A nanobody against an UrcA family protein, one replacement at a time

Target, an UrcA family protein from Pseudomonadota: MRFSFVLALSSALLLQACAPAYENGHLSRFINRERETRDACLRAQARQQDDRASAADTVGRAAAASCNAQNDRLIQAMSTADPSGEAEITEAIRKDATMQATRYVLHQRAYPESSSVPYPQ
Binder, the starting nanobody: QVQLQESGGGLEQPGGSLRLSCATSGVISWILATGWYRQAPGKQRELVATFLRSGSTKYADFVEGRFTISRDNAKNTVYLQMNGLRPEDTAVYYCHALVVDRVTRYVYDYWGQGTQVTVSS

This is the structural model for those sequences.
């Protein structure tokens, strides 16, 4: 009985530690880290899937679809701050993923030896 | 760029009341949360209350029902009604917003200039 409660507490603490109750610096850093992880997936998939013949937006959509798990984690992280806004966040972040993946395709076609893509300001 | 304008601070007696206002303006995509922090001399800045995009509110334990945060969506303004003021409430009160940047989709913290609340014993 006691060891079962400890196990449950440990699991709950680990989950809660990833999204602490409203410490603004921690939440913004957490969300931004998920964004960087999602963008890394988009860059890799844009590179891997680009056949150099298909339209860039066609490749971009396919690349973004291959990063749905990472994109969903970003959506969930942002939805922690505003759970009732999840539908709006989902639409915006999925559109952003396709746009960024398409941008990575275009950039790597223009600069095939570059390993970095500047993030727009 | 998001701008936060605070008002409503001042000098009060113990047991008195003040109402702080925080208006947001500028180029805004989403505000995930708007709220209030305070910092007394020689102390760390601490959360007082926050209003989430969903309409949910959160309060620091020390507030214990004395303060109420509210939002006027038409004016993009968040209010902190402070009742039952105590000398330990003396601090600079800062408006804070957690905002999704329209271009980069990164989440940033924005801060107001601060408004002084002084409760004389």

Everything here, structures and outcomes alike, is a computer prediction; no binding has been measured. Residues are numbered sequentially along each chain, not by an antibody scheme.

The site on the target is mostly helical. One helix offers Leu27, Ser28, Ile31, Asn32, Arg35 and Glu36; others offer Met78, Ala81, Glu88, Ala92 and Asp96. A loop from Asp82 to Gly85 lies at one edge, and the chain end near Pro120 at another. The patch is therefore greasy in the middle, with charges around it. In the starting binder, Trp30 and Leu32 of CDR1 cover Met78 and Ala81, CDR2 faces Asp82, Ser84 and Glu88, and the long CDR3 lies along the helix from Leu27 to Glu36.

The first design combines Thr50Gly and Ser54Ala, both in CDR2. Thr50 has no steady contact with the target. Ser54 makes a backbone hydrogen bond to the target's Asp82 and rests against Ser84. With the starting binder as the baseline, the pair lowers predicted affinity for the target, so the baseline stands. The model gives no reliable placement for the new residues. Alanine lacks serine's hydroxyl and glycine loosens the chain; either may contribute, and the pair cannot separate them.

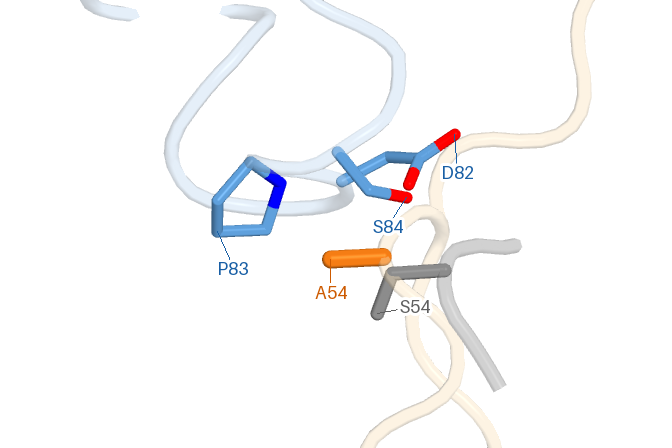
Ser54Ala, with the old side chain gray, the new one orange and the target's Asp82, Pro83 and Ser84 blue. Dashes in these pictures mark polar contacts in a single prediction; the description keeps to bonds found in a majority of the models.

The next design pairs Leu52Met in CDR2 with Val107Ala in CDR3. Leu52 only grazes the target's Ala81. Val107 sits against Ser28 and Ile31, and its backbone hydrogen-bonds to Asn32. Following these replacements, the binder is predicted to bind the target more strongly, and both are carried forward. Met52 now reaches Asp82 and Pro83, while Ala107 keeps the contacts of Val107. Tyr37 and His96 lose their contacts with Asn24. Methionine's longer, flexible side chain may explain the gain, but the shared trial leaves that open.

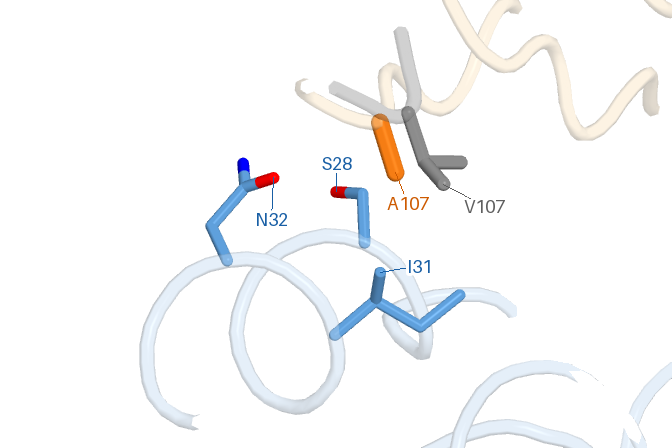
Val107Ala beside the target's Ser28, Ile31 and Asn32.

Arg53Tyr changes a CDR2 residue whose side chain forms a salt bridge with the target's Glu88. In this model, the replacement appears to leave the binder much worse at binding the target, and it is dropped. Tyr53 still packs against Glu88 and hydrogen-bonds to it, and Arg105 even gains a salt bridge with Asp96, but Trp30 loses its contact with Glu88. Tyrosine's bulky ring may fit poorly here, though the contacts alone do not settle it.

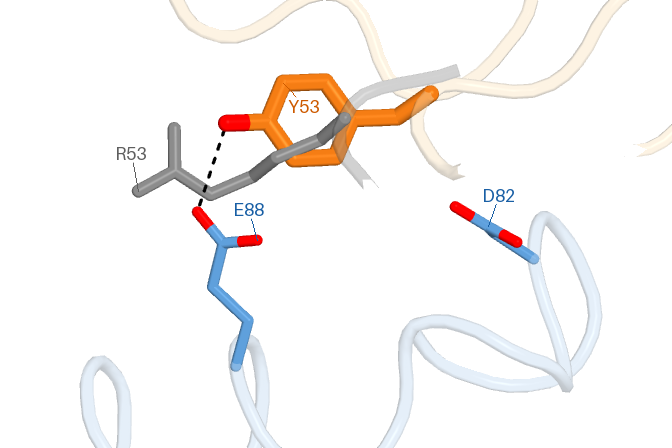
Arg53Tyr beside the target's Asp82 and Glu88.

Two CDR3 replacements come next, Leu98Phe and Tyr106Asp. Leu98 nestles against the target's Leu27, Ser28 and Ile31; Tyr106 lies across Asn32, Arg35 and Glu36. Against the baseline, the pair sharply lowers predicted affinity for the target and is not kept. Phe98 holds its old contacts and adds Ala81. Asp106 forms a salt bridge with Arg35 but gives up Asn32 and Glu36. A small, negative side chain probably cannot replace the broad tyrosine ring, especially near the negative Glu36, though Phe98 may share the blame.

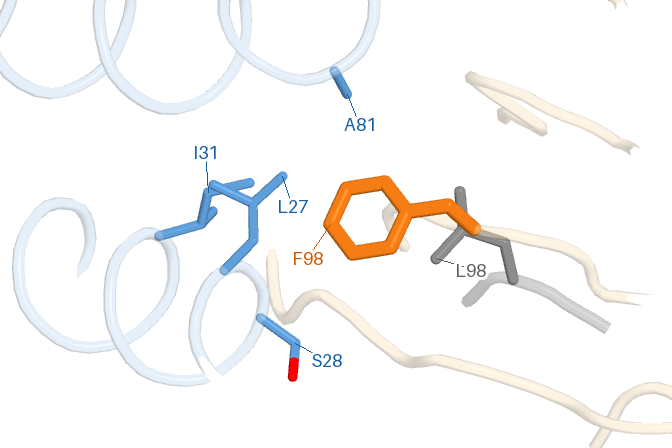
Leu98Phe beside the target's Leu27, Ser28, Ile31 and Ala81.

Ala107Val revisits the CDR3 position that touches the target's Ser28 and Ile31 and hydrogen-bonds through its backbone to Asn32. Following this single replacement, the binder is predicted to bind the target more strongly, and Val107 joins the baseline. Its own contacts are unchanged, but the pose shifts: Arg53 gains a backbone hydrogen bond to Asp82, and Arg105 packs on Arg35. Valine's larger greasy side chain likely suits Ile31 better. The baseline now differs from the starting binder only by Met52, so the predicted gain since the start rests on that residue.

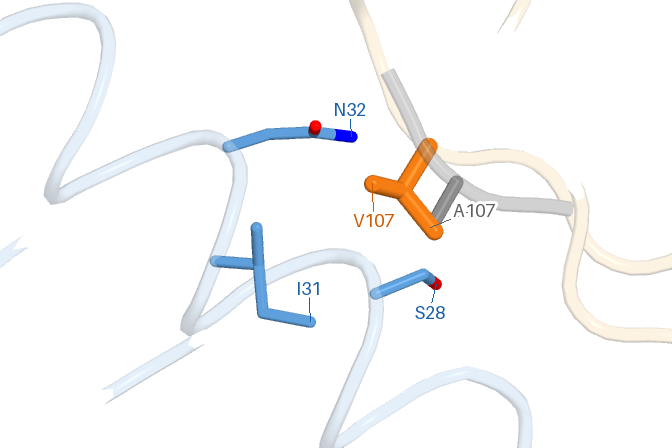
Ala107Val beside the target's Ser28, Ile31 and Asn32.

Arg105Gln, in CDR3, tests a side chain that packs on the target's Arg35 and forms a salt bridge with Asp96. In this model, the replacement appears to leave the binder much worse at binding the target, so Arg105 stays. Gln105 merely brushes both residues, and Arg53 loses its backbone hydrogen bond to Asp82. Glutamine is polar but uncharged, so it cannot pair with Asp96 as arginine does.

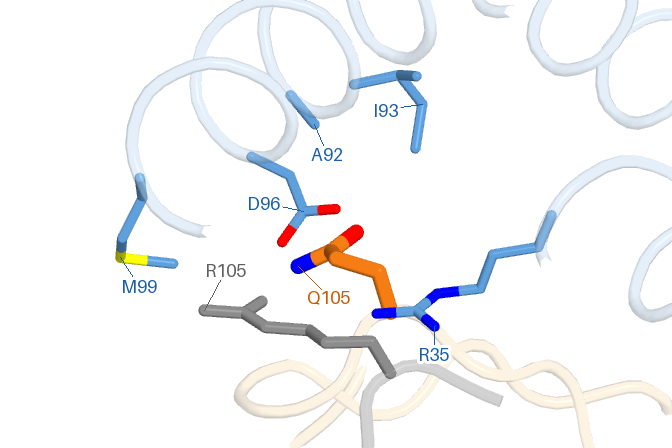
Arg105Gln beside the target's Arg35, Ala92, Ile93, Asp96 and Met99.

The next design carries Met52Ile and Val107His. Met52 packs on the target's Asp82; Val107 has its usual place by Ser28, Ile31 and Asn32. Against the baseline, the pair greatly lowers predicted affinity for the target, and neither is kept. The model finds no trustworthy placement. Histidine is more polar than valine and so a poorer match for Ile31, while isoleucine is stiffer than methionine; the two effects are not separated.

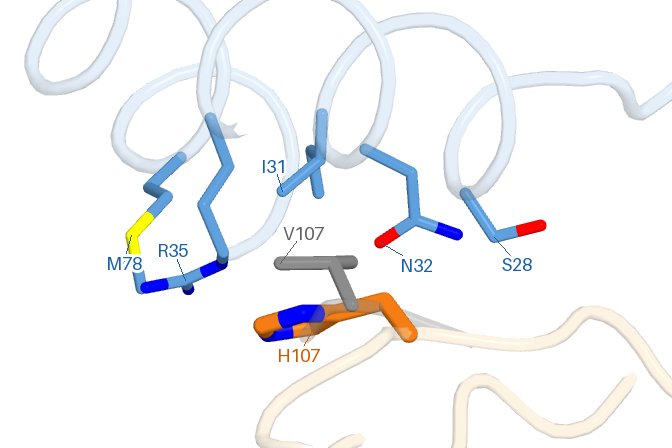
Val107His beside the target's Ser28, Ile31, Asn32, Arg35 and Met78.

Arg105Ser is joined by Asp109Pro, also in CDR3. Arg105 holds Arg35 and Asp96 as before, and Asp109 hydrogen-bonds to the target's Tyr22 and Ser28. Following both replacements, the binder is predicted to bind the target far more weakly, and the baseline stays. No dependable pose emerges. Serine is too short and uncharged to replace arginine, and proline's side chain cannot hydrogen-bond; either loss could matter.

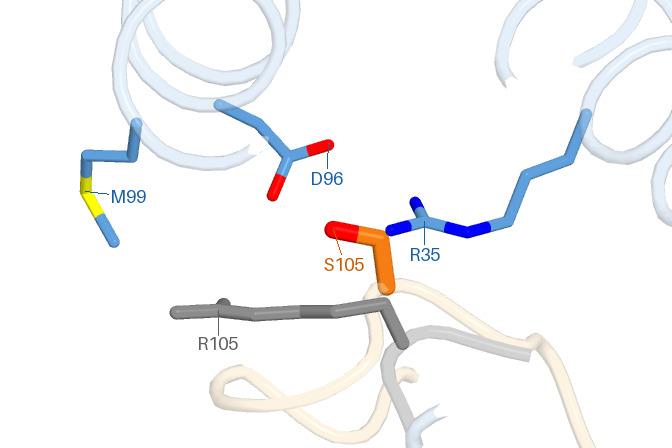
Arg105Ser, laid onto the earlier design's pose, beside the target's Arg35, Asp96 and Met99.

Thr104Glu alters a CDR3 residue that packs on the target's Pro120. In this model, the replacement appears to leave the binder much worse at binding the target, and it is set aside. Glu104 loses Pro120, and only its backbone finds a partner, in Arg35. The likely cost is a charged side chain with no partner of its own.

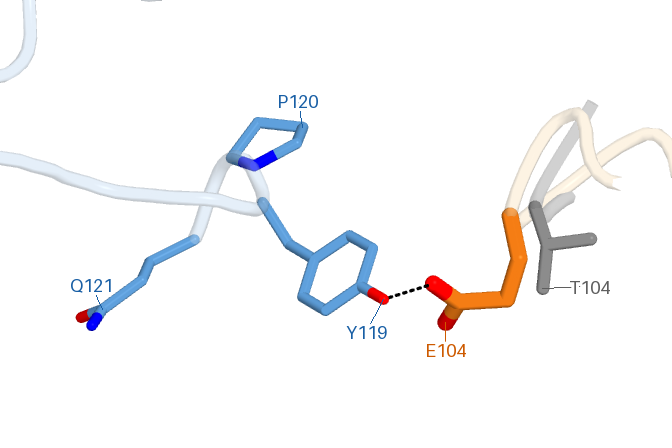
Thr104Glu beside the target's Tyr119, Pro120 and Gln121.

Leu32Tyr in CDR1 comes together with Thr104Val. Leu32 packs on the target's Met78 and Ala81, and Thr104 on Pro120. Against the baseline, the pair strongly lowers predicted affinity for the target and is not adopted. The binding pose is too uncertain to read new contacts. Tyrosine is larger and more polar than leucine, which may suit this greasy patch less well, but valine's part is unknown.

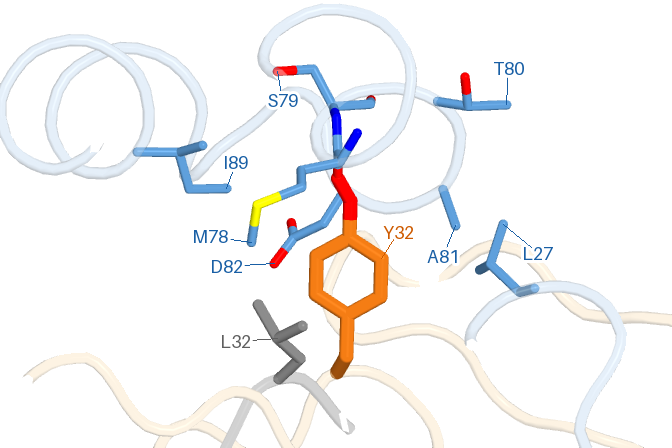
Leu32Tyr beside the target's Leu27, Met78, Ser79, Thr80, Ala81, Asp82 and Ile89.

Tyr106Pro and Val107Ile are neighbors in CDR3. Tyr106 covers the target's Asn32, Arg35, Glu36 and Gln121; Val107 touches Ser28 and Ile31 and hydrogen-bonds through its backbone to Asn32. Following these replacements, the binder is predicted to bind the target far more weakly, so both original residues remain. Again the placement is unreliable. Proline lacks the aromatic ring and stiffens the chain, a plausible cause, although isoleucine's extra bulk is not ruled out.

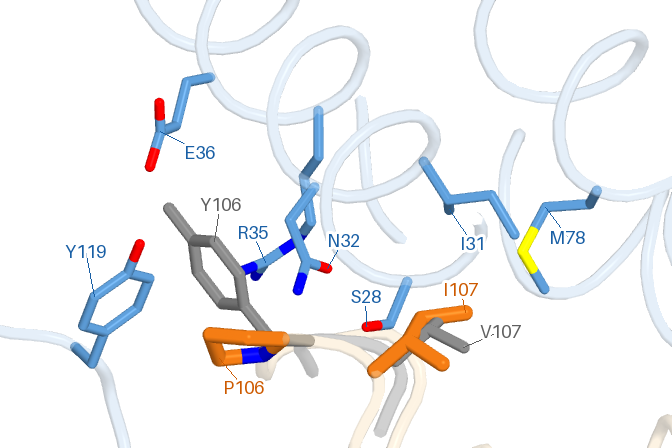
Tyr106Pro and Val107Ile beside the target's Ser28, Ile31, Asn32, Arg35, Glu36, Met78 and Tyr119.

Met52Arg and Ser56Met both fall in CDR2. Met52 packs on the target's Asp82, and Ser56 hydrogen-bonds to Ser84. In this model, the pair appears to leave the binder much worse at binding the target, and the baseline is unchanged. Arg52 still packs on Asp82, Met56 touches Ser84 without the hydrogen bond, and Arg53 loses its backbone bond to Asp82. Methionine cannot replace serine's polar contact, which may be part of the cost.

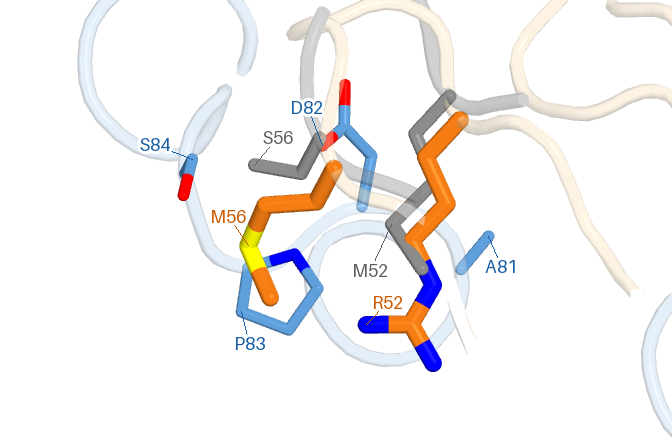
Met52Arg and Ser56Met beside the target's Ala81, Asp82, Pro83 and Ser84.

Thr104Tyr and Asp109Ser return to two CDR3 positions. Thr104 packs on the target's Pro120, and Asp109 hydrogen-bonds to Tyr22 and Ser28. Against the baseline, the pair greatly lowers predicted affinity for the target, and neither is carried on. No pose can be trusted. Tyrosine is much bulkier than threonine, and serine is shorter than aspartate and uncharged; the fault could lie with either.

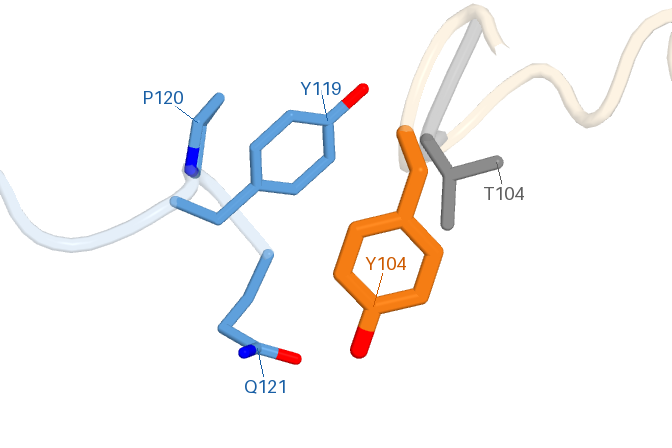
Thr104Tyr beside the target's Tyr119, Pro120 and Gln121.

Ala33Leu in CDR1 is combined with Arg53His in CDR2. Ala33 just grazes the target's Ala81. Arg53 hydrogen-bonds through its backbone to Asp82 and forms a salt bridge with Glu88. Following these replacements, the binder is predicted to bind the target more strongly, and both enter the baseline. Leu33 now packs on Ala81. His53 keeps the backbone bond and hydrogen-bonds to Glu88 in place of the salt bridge, while Trp30 loses Glu88. Leucine's added greasy surface is a likely help, but histidine's share is not isolated.

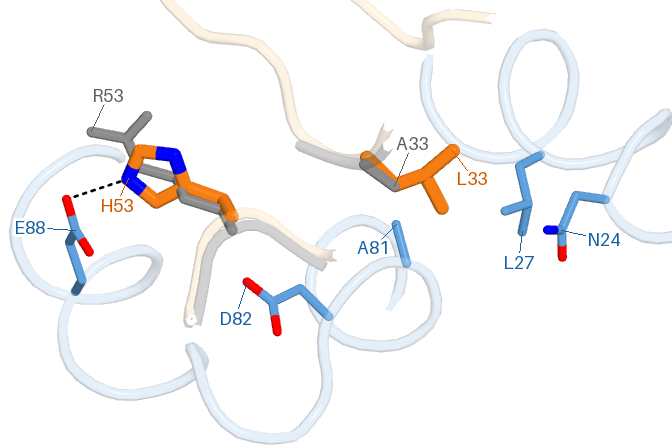
Ala33Leu and Arg53His beside the target's Asn24, Leu27, Ala81, Asp82 and Glu88.

Leu32Tyr appears again, now with His53Lys. Leu32 packs on the target's Met78 and Ala81; His53 bonds to Asp82 through its backbone and to Glu88 through its side chain. In this model, the pair appears to leave the binder much worse at binding the target, and it is rejected. Tyr32 gains contacts with Leu27 and Ile31 and a hydrogen bond to the backbone of Met78, and Lys53 forms a salt bridge with Glu88. Yet the backbone bond to Asp82 is gone, and Trp30, Leu33 and Leu98 each lose packing. The larger tyrosine may disturb its neighbors.

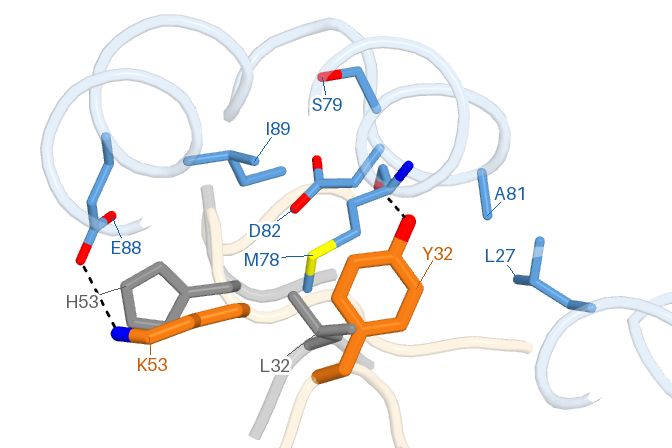
Leu32Tyr and His53Lys beside the target's Leu27, Met78, Ser79, Ala81, Asp82, Glu88 and Ile89.

The best design overall is thus the starting binder with Ala33Leu, Leu52Met and Arg53His, and it is predicted to bind far better than the start.

Final binder: QVQLQESGGGLEQPGGSLRLSCATSGVISWILLTGWYRQAPGKQRELVATFMHSGSTKYADFVEGRFTISRDNAKNTVYLQMNGLRPEDTAVYYCHALVVDRVTRYVYDYWGQGTQVTVSS

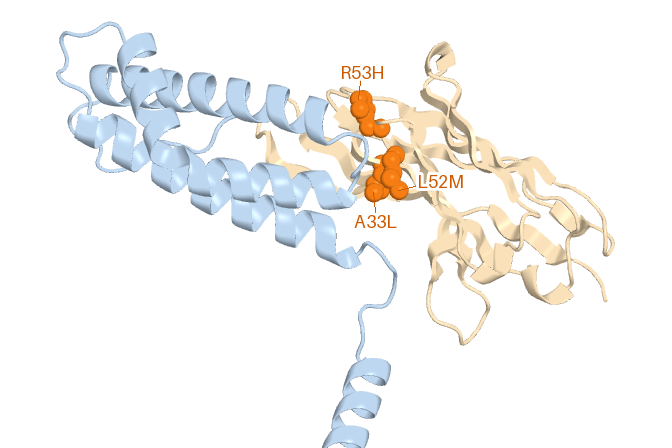
The whole final complex, target pale blue and binder pale orange, with the side chains that differ from the start as orange spheres.

What this target wants from a binder, as far as the predictions show, is a greasy center with well-placed polar contacts around it. They favor leucine at 32 and 33, against Met78 and Ala81; tyrosine at 32 fares badly twice, each time with a partner replacement. At 52 they favor flexible methionine. At 53, histidine does well alongside Leu33, and tyrosine alone does poorly, so a contact with Glu88 is not enough by itself. In CDR3, Arg105 should keep its charge for Asp96, and valine suits 107 better than alanine. Threonine at 104 is best left alone: glutamate fails there by itself, and valine and tyrosine fail in company. Tyr106, Asp109, Ser54 and Ser56 also look worth keeping, with less certainty, because their replacements were only tried in pairs.